# Mutating a minibinder against a YjbF family lipoprotein

The target was a YjbF family lipoprotein from Aeromonadales.

Target sequence: MKTAFYAGLARAAALTAVLLLTACSQRAADINHTLRVATVGYKDAVITKEYVTALPYAAIQFKWGDGPRVLSALAFAENDELKWVTQDKTMIVTQHGRLVRTLGFSHDLTYTANINQDPLPQLLQLWQQGKHELLRWGTEHDWQPGYYSGYQAISRFEYRGQEQVSILGEPVTLIKFSEQVVYPKLNIEQENTFWLAADTGVVIKSQQFIGPGLPAVEITLLKPYQP

Starting binder sequence: MDEFYFEFFKKFDSKQNEESIIQFLKNTSDKPLSRQGRKFYIESVSHLIEGGLDSLKKFVKEKLKKDPELYKIYKEYKKSQ

This is the structural model for those sequences.
């Protein structure tokens, strides 16, 4: 009888301690997401599903041009911005899968304007509803080095169908969209590509650019952020 | 000299709590930094993530011993306080 009473008190105390640890752990988990990345070097293309599943943090795979694919860990999540860091002292910032800023590259995207008008967060839904006039938007970009600021870009999304995409060695059926981007002041056109999950519309893979005339970046979501 | 270092050392002094330092580092990711400041920033974030405030403090103390230029910045900060 008294043993059962003490067991009930012990369970209540344990639950209270878990709740307190969870609150502190939430803030620490937001920062500690990159712990394994900071201590482990990566080489091109040797990342397995088992390795990713074991990661204690959200992760993407990032590739610039013909460079190696590298693992990037989530350092900060705030205001729909996800800030991913590598051991090479670079950071990329995505918003709903769109590359919006970079830090530490030879050329950096430093600003993306008008992000609240980006169709990408609702792209699949808008297309399914036939709202094709909403698959367009305009933005402005700043870059460094140099004083490249206020460069307007005008973009339009187009549906490209379903296809299988290899994610960690496994075929995954995704919905492909292209985004045609025109920079009028530079007389340049380029094309972003987004592969969306069919059930959620979340960007699973993309090809984007830090800036016009630079090699493409490839971004693959490996382990999503779970707030 | 980057404004980042002065604000960093202001938060780093022993009376700052972990939440204050974490929020400062979150807010700094969007600000322009020199190449040296950017490197120190990302190293600091990595150490904080790896081992919390204790790891960050250890890193900064060791960096101050090894890096005369950073030590000079720290001394300038202390004089300004």
């Amino acid at each position: 009888m008294k043993t059962a009473f003490y067991a009930g008190l012990a369970r209540a105390a344990a639950l209270t301690a878990v709740l307190l640890l969870t609150a502190c752990s939430q803030r620490a988990a937001d920062i500690n997401h990159t712990l394994r990345v900071a201590t482990v070097g990566y080489k091109d293309a040797v990342i397995t599903k088992e390795y990713v599943t074991a990661l204690p943090y959200a992760a993407i795979q990032f590739k610039w041009g013909d460079g190696p694919r590298v693992l990037s860990a989530l350092a900060f999540a705030e205001n729909d911005e996800l800030k991913w860091v590598t051991q090479d002292k670079t950071m990329i910032v995505t918003q709903h899968g769109r590359l919006v800023r970079t830090l530490g590259f030879s050329h950096d995207l430093t600003y993306t304007a008008n992000i609240n008008q980006d169709p990408l967060p609702q792209l699949l839904q808008l297309w399914q509803q036939g709202k094709h006039e909403l698959l367009r938007w305009g933005t402005e970009h700043d870059w460094q080095p140099g004083y490249y600021s206020g460069y307007q870009a005008i973009s339009r999304f187009e549906y490209r169908g379903q296809e299988q995409v290899s994610i960690l060695g496994e075929p995954v059926t995704l919905i492909k969209f292209s985004e045609q981007v025109v920079y009028p002041k530079l007389n340049i056109e380029q094309e972003n590509t987004f592969w969306l999950a069919a059930d959620t519309g979340v960007v699973i893979k993309s090809q984007q650019f830090i800036g016009p005339g630079l090699p493409a970046v490839e971004i693959t979501l490996l382990k999503p952020y779970q707030p | 000299m980057d404004e980042f270092y002065f604000e960093f050392f202001k938060k780093f002094d022993s009376k700052q709590n972990e939440e204050s330092i974490i929020q400062f580092l979150k807010n700094t990711s969007d600000k322009p930094l020199s190449r040296q400041g950017r490197k120190f920033y990302i190293e600091s974030v990595s150490h904080l993530i790896e081992g919390g405030l204790d790891s960050l403090k250890k890193f900064v103390k060791e960096k101050l011993k090894k890096d005369p230029e950073l030590y000079k910045i720290y001394k300038e900060y202390k004089k300004s306080q």

Nothing was measured in a lab: every structure and outcome came from computational prediction.

## Round 1: L33M

In predicted binding, the L33M variant was essentially unchanged. Neither leucine nor the more flexible methionine at this binder loop position gave a reliable placement on the target, so the starting design remained the parent sequence.

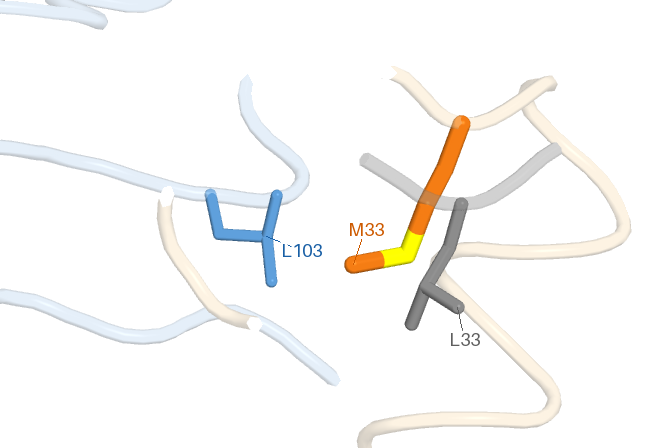
L33M near target Leu103, with the old side chain gray, the new one orange and target residues blue. These views use one predicted model apiece and draw its polar contacts as dashes; the text counts only contacts that most of the models share.

## Round 2: D30Q

D30Q left the design a weaker predicted binder and was dropped. It removed a negative charge from a binder loop, but neither version docked convincingly, so no contact could explain the loss.

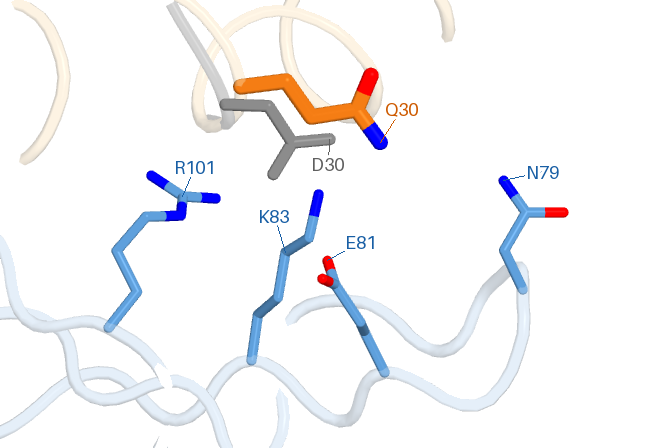
D30Q, with the old binder laid onto the new pose, near target Asn79, Glu81, Lys83 and Arg101.

## Round 3: Q23T/I49P

Put simply, Q23T/I49P was predicted to make the binder stick less tightly, and the pair was discarded. The binding mode remained undefined. Proline may have disrupted binder helix 3, but its effect could not be separated from that of threonine in helix 2.

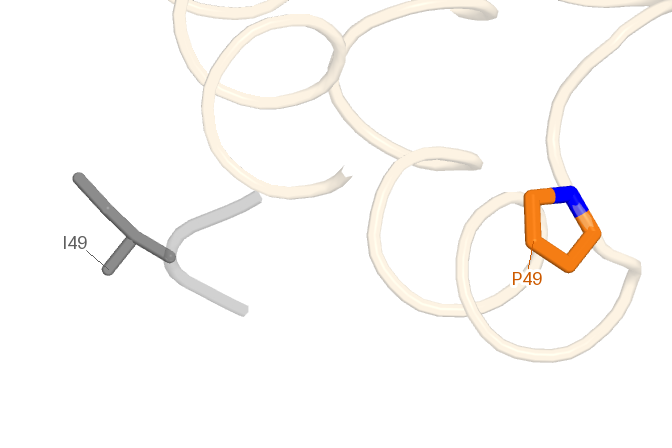
I49P, with the old binder laid onto the new pose and no target residue close enough to draw.

## Round 4: S29D

With S29D, predicted affinity climbed. The binder now adopted a definite pose, in which its loop residue Asp29 formed salt bridges with target Lys83 and Arg101 and rested against Lys83 and Met91. A carboxylate facing this basic pair probably helped settle the binder. The variant became the parent sequence.

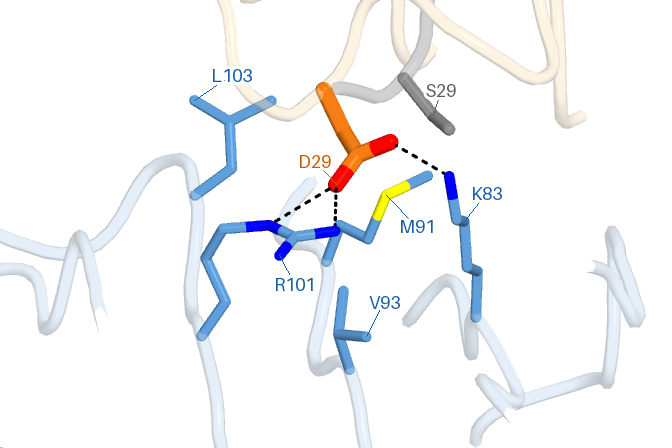
S29D beside target Lys83, Met91, Val93, Arg101 and Leu103.

## Round 5: I42V

In modelled binding, the I42V variant was greatly improved. In binder helix 3, Ile42 had contacted target Lys89 and Thr90; Val42 kept both and added Met91. Binder Val45 also reached target Met91, and binder Asp29 reached target Leu103. Trimming one carbon may have let the helix sit closer to the target's strands. I42V was carried forward.

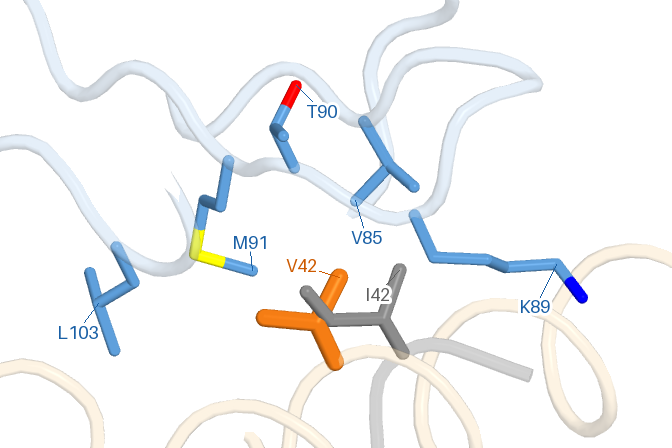
I42V among target Val85, Lys89, Thr90, Met91 and Leu103.

## Round 6: D29A/L33M

D29A/L33M left the design an about equally good binder in the prediction and was not kept. Binder Ala29 lost both salt bridges and touched only target Lys83, while Met33, like leucine, merely grazed target Leu103 and Gln144. The pose shifted, taking binder Leu25 and Leu48 off target Phe76, but binder Asp30 picked up the bridges to target Lys83 and Arg101. The neighbouring acid apparently compensated.

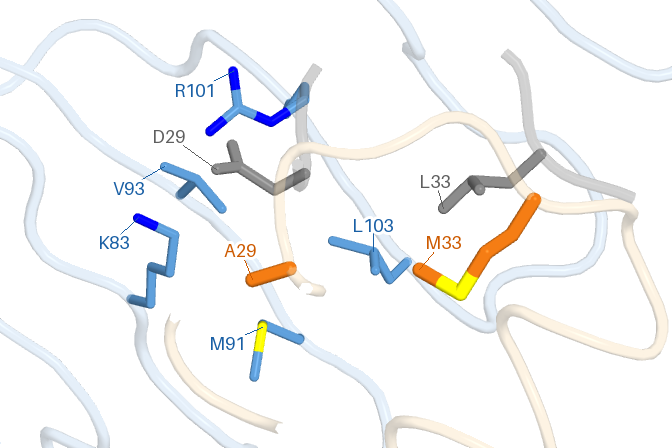
D29A/L33M with target Lys83, Met91, Val93, Arg101 and Leu103.

## Round 7: L48Y

L48Y made the modelled binder hold the target less tightly and was rejected. Leu48 in binder helix 3 had lain against target Phe76, whereas Tyr48 found no lasting partner. The larger, more polar ring probably fitted poorly, outweighing a new contact between binder Val42 and target Leu103.

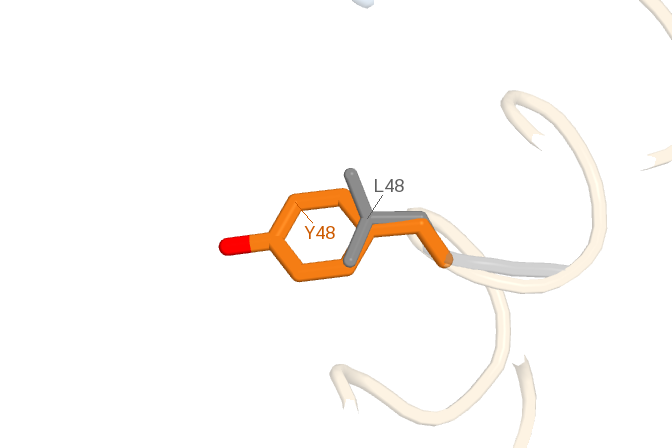
L48Y, with the old binder laid onto the new pose and no target residue near enough to show.

## Round 8: V42K

With V42K, computed affinity fell sharply, so valine stayed. Binder Val42 had nestled against target Lys89, Thr90 and Met91; with lysine, the binder could no longer be placed reliably. A long, positive side chain likely suited neither the close packing nor the charge of target Lys89.

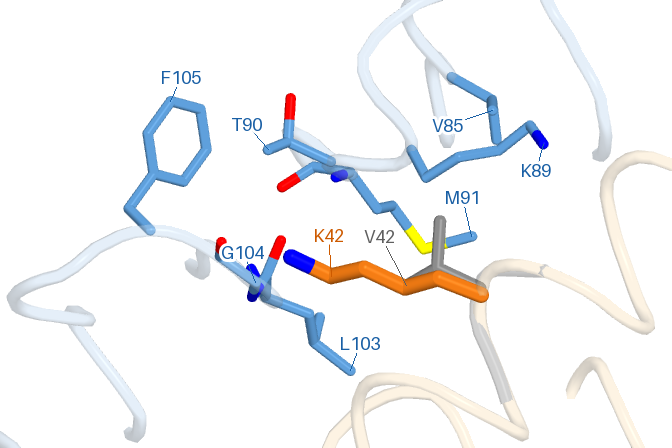
V42K laid onto the earlier pose, with target Val85, Lys89, Thr90, Met91, Leu103, Gly104 and Phe105.

## Round 9: S46R

Predicted binding of the S46R variant was severely impaired, and it was set aside. Ser46 in binder helix 3 had touched target Lys89, and arginine left the complex without a dependable pose. Bulk, repulsion from that lysine, or both could have been responsible.

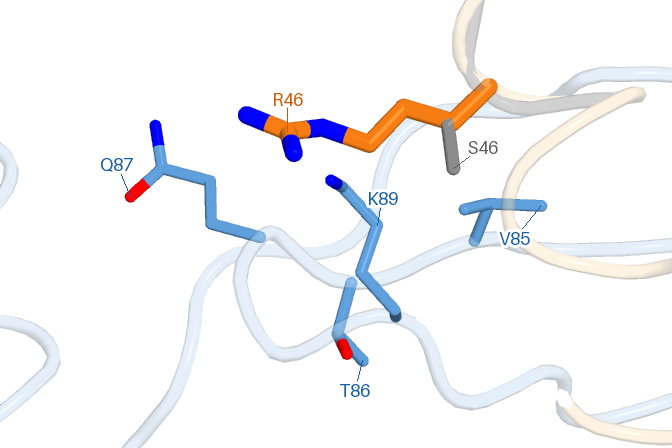
S46R laid onto the earlier pose, with target Val85, Thr86, Gln87 and Lys89.

## Round 10: L25W

L25W left the design a far weaker predicted binder and was dropped. Leu25 in binder helix 2 had leaned on target Phe76, while the tryptophan variant had no clear docking position. The indole was perhaps too large for the space beside that ring.

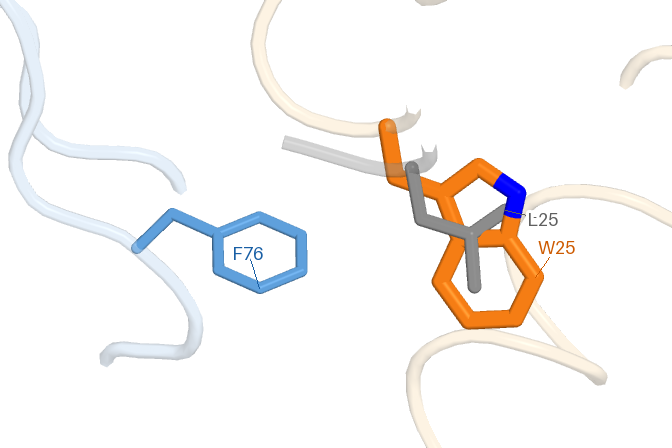
L25W laid onto the earlier pose, beside target Phe76.

## Round 11: S46Q

S46Q was predicted to make the binder stick much less tightly, so serine was retained. Binder Gln46 exchanged contact with target Lys89 for contact with Val85 and a hydrogen bond to the Thr86 backbone. The pose moved, and binder Val42 lost target Met91, suggesting that the longer side chain displaced the helix.

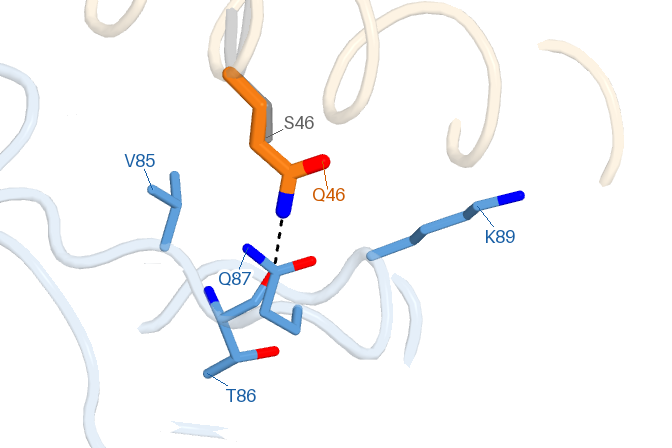
S46Q, with the old binder laid onto the new pose, near target Val85, Thr86, Gln87 and Lys89.

## Round 12: S46D

With S46D, expected affinity was roughly preserved, and the parent sequence stood. Binder Asp46 kept serine's contact with target Lys89, added a salt bridge to it and touched Val85. The pose shifted, with binder Asp30 pairing with target Lys83 and Arg101. Taken with arginine and glutamine, this suggested that position 46 needed a short side chain, while the extra bridges brought no net gain.

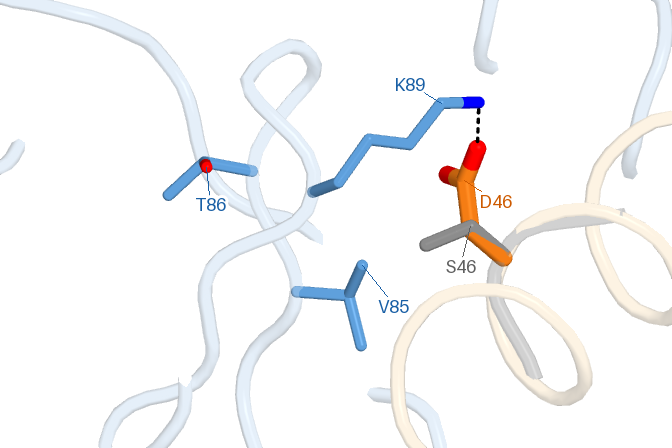
S46D, with the old binder laid onto the new pose, near target Val85, Thr86 and Lys89.

## Round 13: E43D

In computed binding, the E43D variant was impaired, and it was discarded. Glu43 in binder helix 3 had lain against target Lys89, which Asp43 only brushed. Since the charge was the same, shorter reach was a plausible cause, as was aspartate's lower helix propensity.

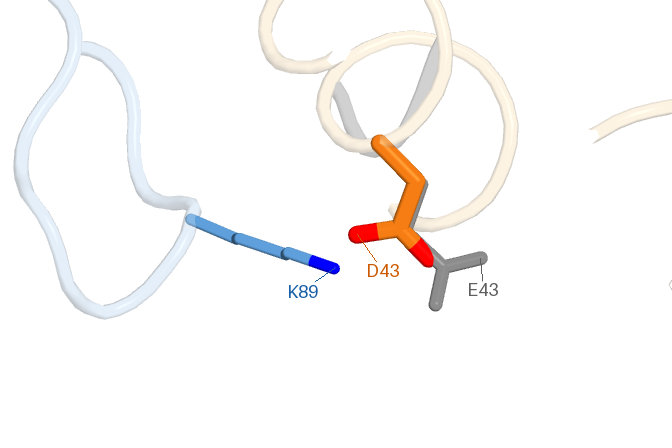
E43D, with the old binder laid onto the new pose, beside target Lys89.

## Round 14: V42F

V42F left the design a much weaker binder in the model and was rejected. Binder Phe42 kept valine's contacts with target Lys89, Thr90 and Met91 and added Leu103, but the binder shifted, and its Leu25 lost target Phe76. Isoleucine, lysine and phenylalanine had all fared worse than valine, pointing to a size limit.

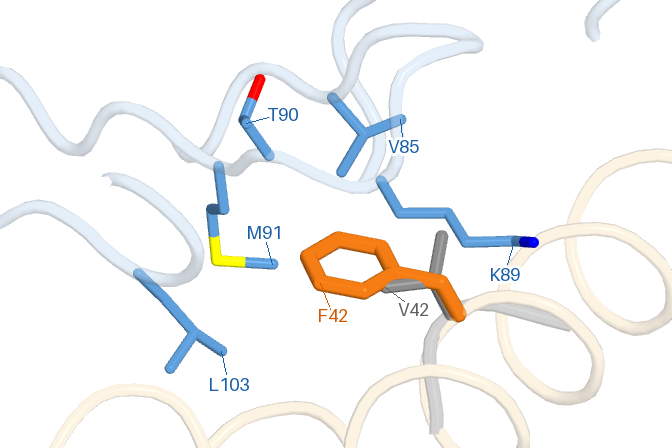
V42F, with the old binder laid onto the new pose, among target Val85, Lys89, Thr90, Met91 and Leu103.

## Round 15: I22K/I49L

Put simply, I22K/I49L was predicted to make the binder stick far more tightly. In binder helix 2, Lys22 skimmed target Phe76, where isoleucine had made no stable contact. In helix 3, Leu49 met target Ala75, as isoleucine had. The pose shifted so that binder Asp30 bridged to target Lys83 and Arg101 and touched Leu103, while binder Asp29 moved away from the like-charged target Glu81.

This rearrangement may have helped, although a similar one had accompanied S46D without benefit, so the contacts did not fully explain the gain. Neither mutation was tested alone, and both entered the parent sequence.

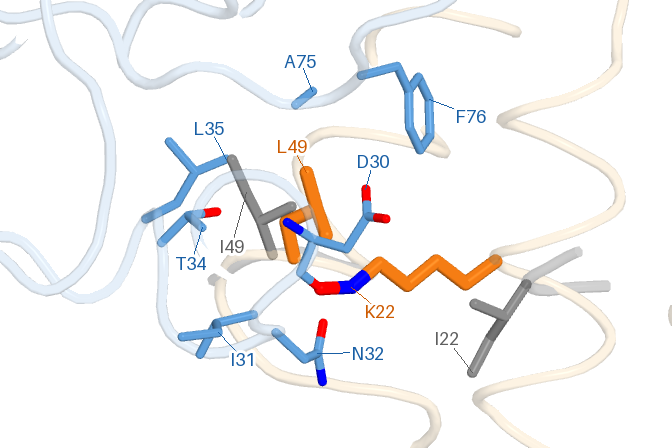
I22K/I49L, with the old binder laid onto the new pose, near target Asp30, Ile31, Asn32, Thr34, Leu35, Ala75 and Phe76.

## Round 16: K26Y

With K26Y, predicted affinity dropped steeply, and lysine stayed. Lys26 in binder helix 2 had run alongside target Phe76 and Glu78, forming a salt bridge with the latter. The tyrosine variant had no trustworthy pose, possibly because a neutral ring could not replace that charge pairing.

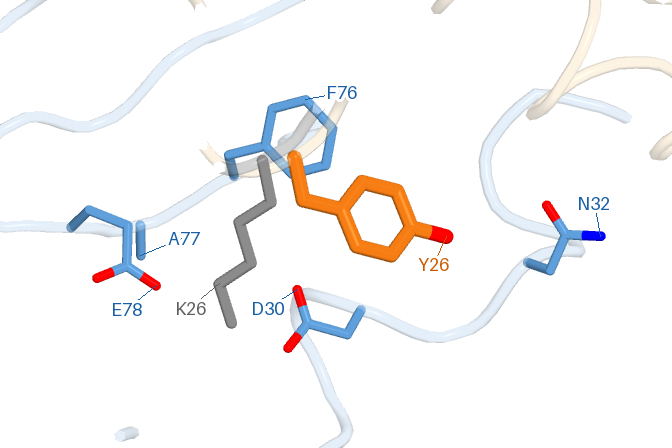
K26Y laid onto the earlier pose, with target Asp30, Asn32, Phe76, Ala77 and Glu78.

## Round 17: R35S

Modelled binding of the R35S variant was greatly impaired, and it was not kept. Arg35 in binder helix 3 had hydrogen-bonded to the backbone of target Ser106; serine, presumably too short, made no consistent contact. The binder also moved, and its Asp30 lost target Lys83, Arg101 and Leu103, suggesting that the arginine helped hold the wider pose.

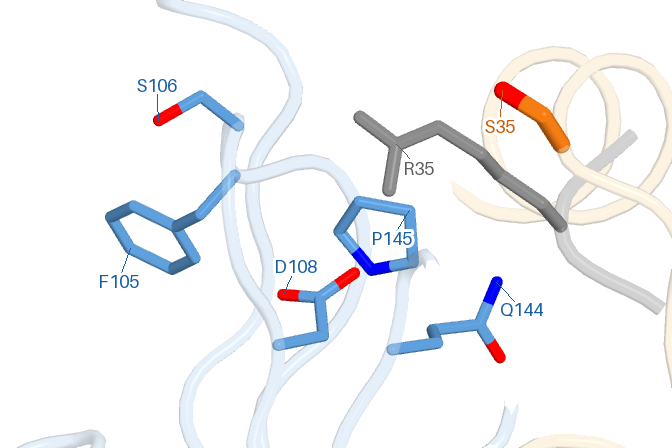
R35S near target Phe105, Ser106, Asp108, Gln144 and Pro145.

## Round 18: K26F

K26F left the design a far weaker predicted binder and was dropped. Binder Lys26 had engaged target Phe76 and Glu78, but phenylalanine, like tyrosine, gave no settled pose. Both results suggested that this site favoured a flexible, positive side chain over an aromatic one.

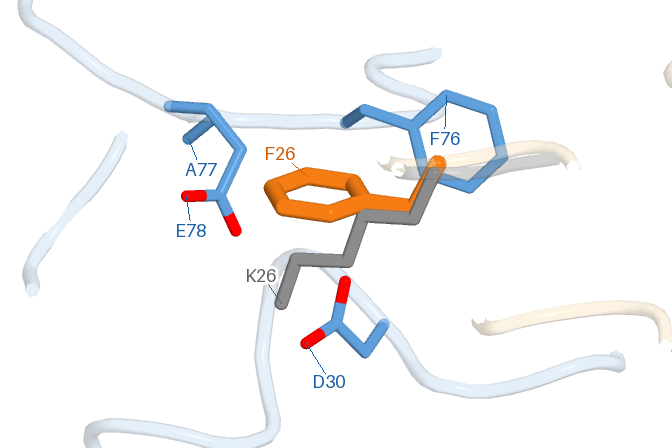
K26F laid onto the earlier pose, with target Asp30, Phe76, Ala77 and Glu78.

## The final design and what the target wants

The best design was I22K/S29D/I42V/I49L, reached in round 15. It had a confidently modelled interface and far better predicted binding than the start.

Final binder sequence: MDEFYFEFFKKFDSKQNEESIKQFLKNTDDKPLSRQGRKFYVESVSHLLEGGLDSLKKFVKEKLKKDPELYKIYKEYKKSQ

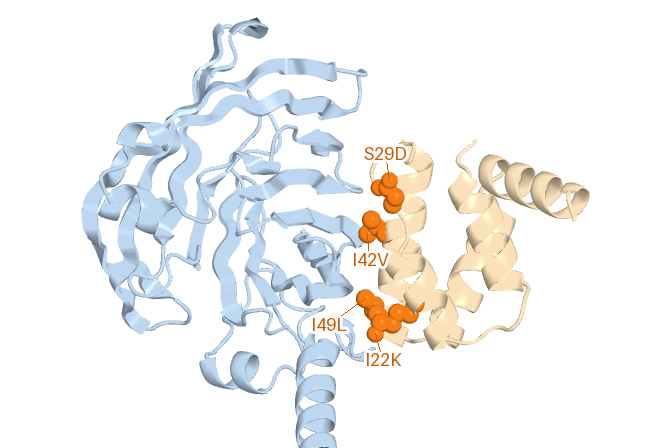
The final complex, with the target pale blue, the binder pale orange and side chains that differ from the start as orange spheres.

The predictions favoured a binder whose helix 3 lay against the target's strands. At its centre, a small hydrophobic Val42 met target Lys89, Thr90, Met91 and Leu103, flanked by binder Tyr41 and Val45. Leucines suited binder positions 25 and 49, against target Phe76 and Ala75 respectively, and leucine was preferred to tyrosine at 48.

Around this core, the predictions favoured complementary charges and adequate reach: binder Lys26 for target Glu78, a loop acid (finally Asp30) for target Lys83 and Arg101, and the long binder Arg35 for the target Ser106 backbone. Target Lys89 was best served by glutamate at binder position 43 and a short serine or aspartate at 46. Binder Arg38 and Glu50 also formed salt bridges, with target Asp108 and Lys89 respectively, though neither was varied.

The predictions disfavoured the aromatic replacements tried at binder positions 25, 26, 42 and 48, long or positive side chains at 42 and 46, and shortening at 35 or 43. An added contact did not by itself mean better predicted binding, particularly when the binder moved and gave up packing elsewhere.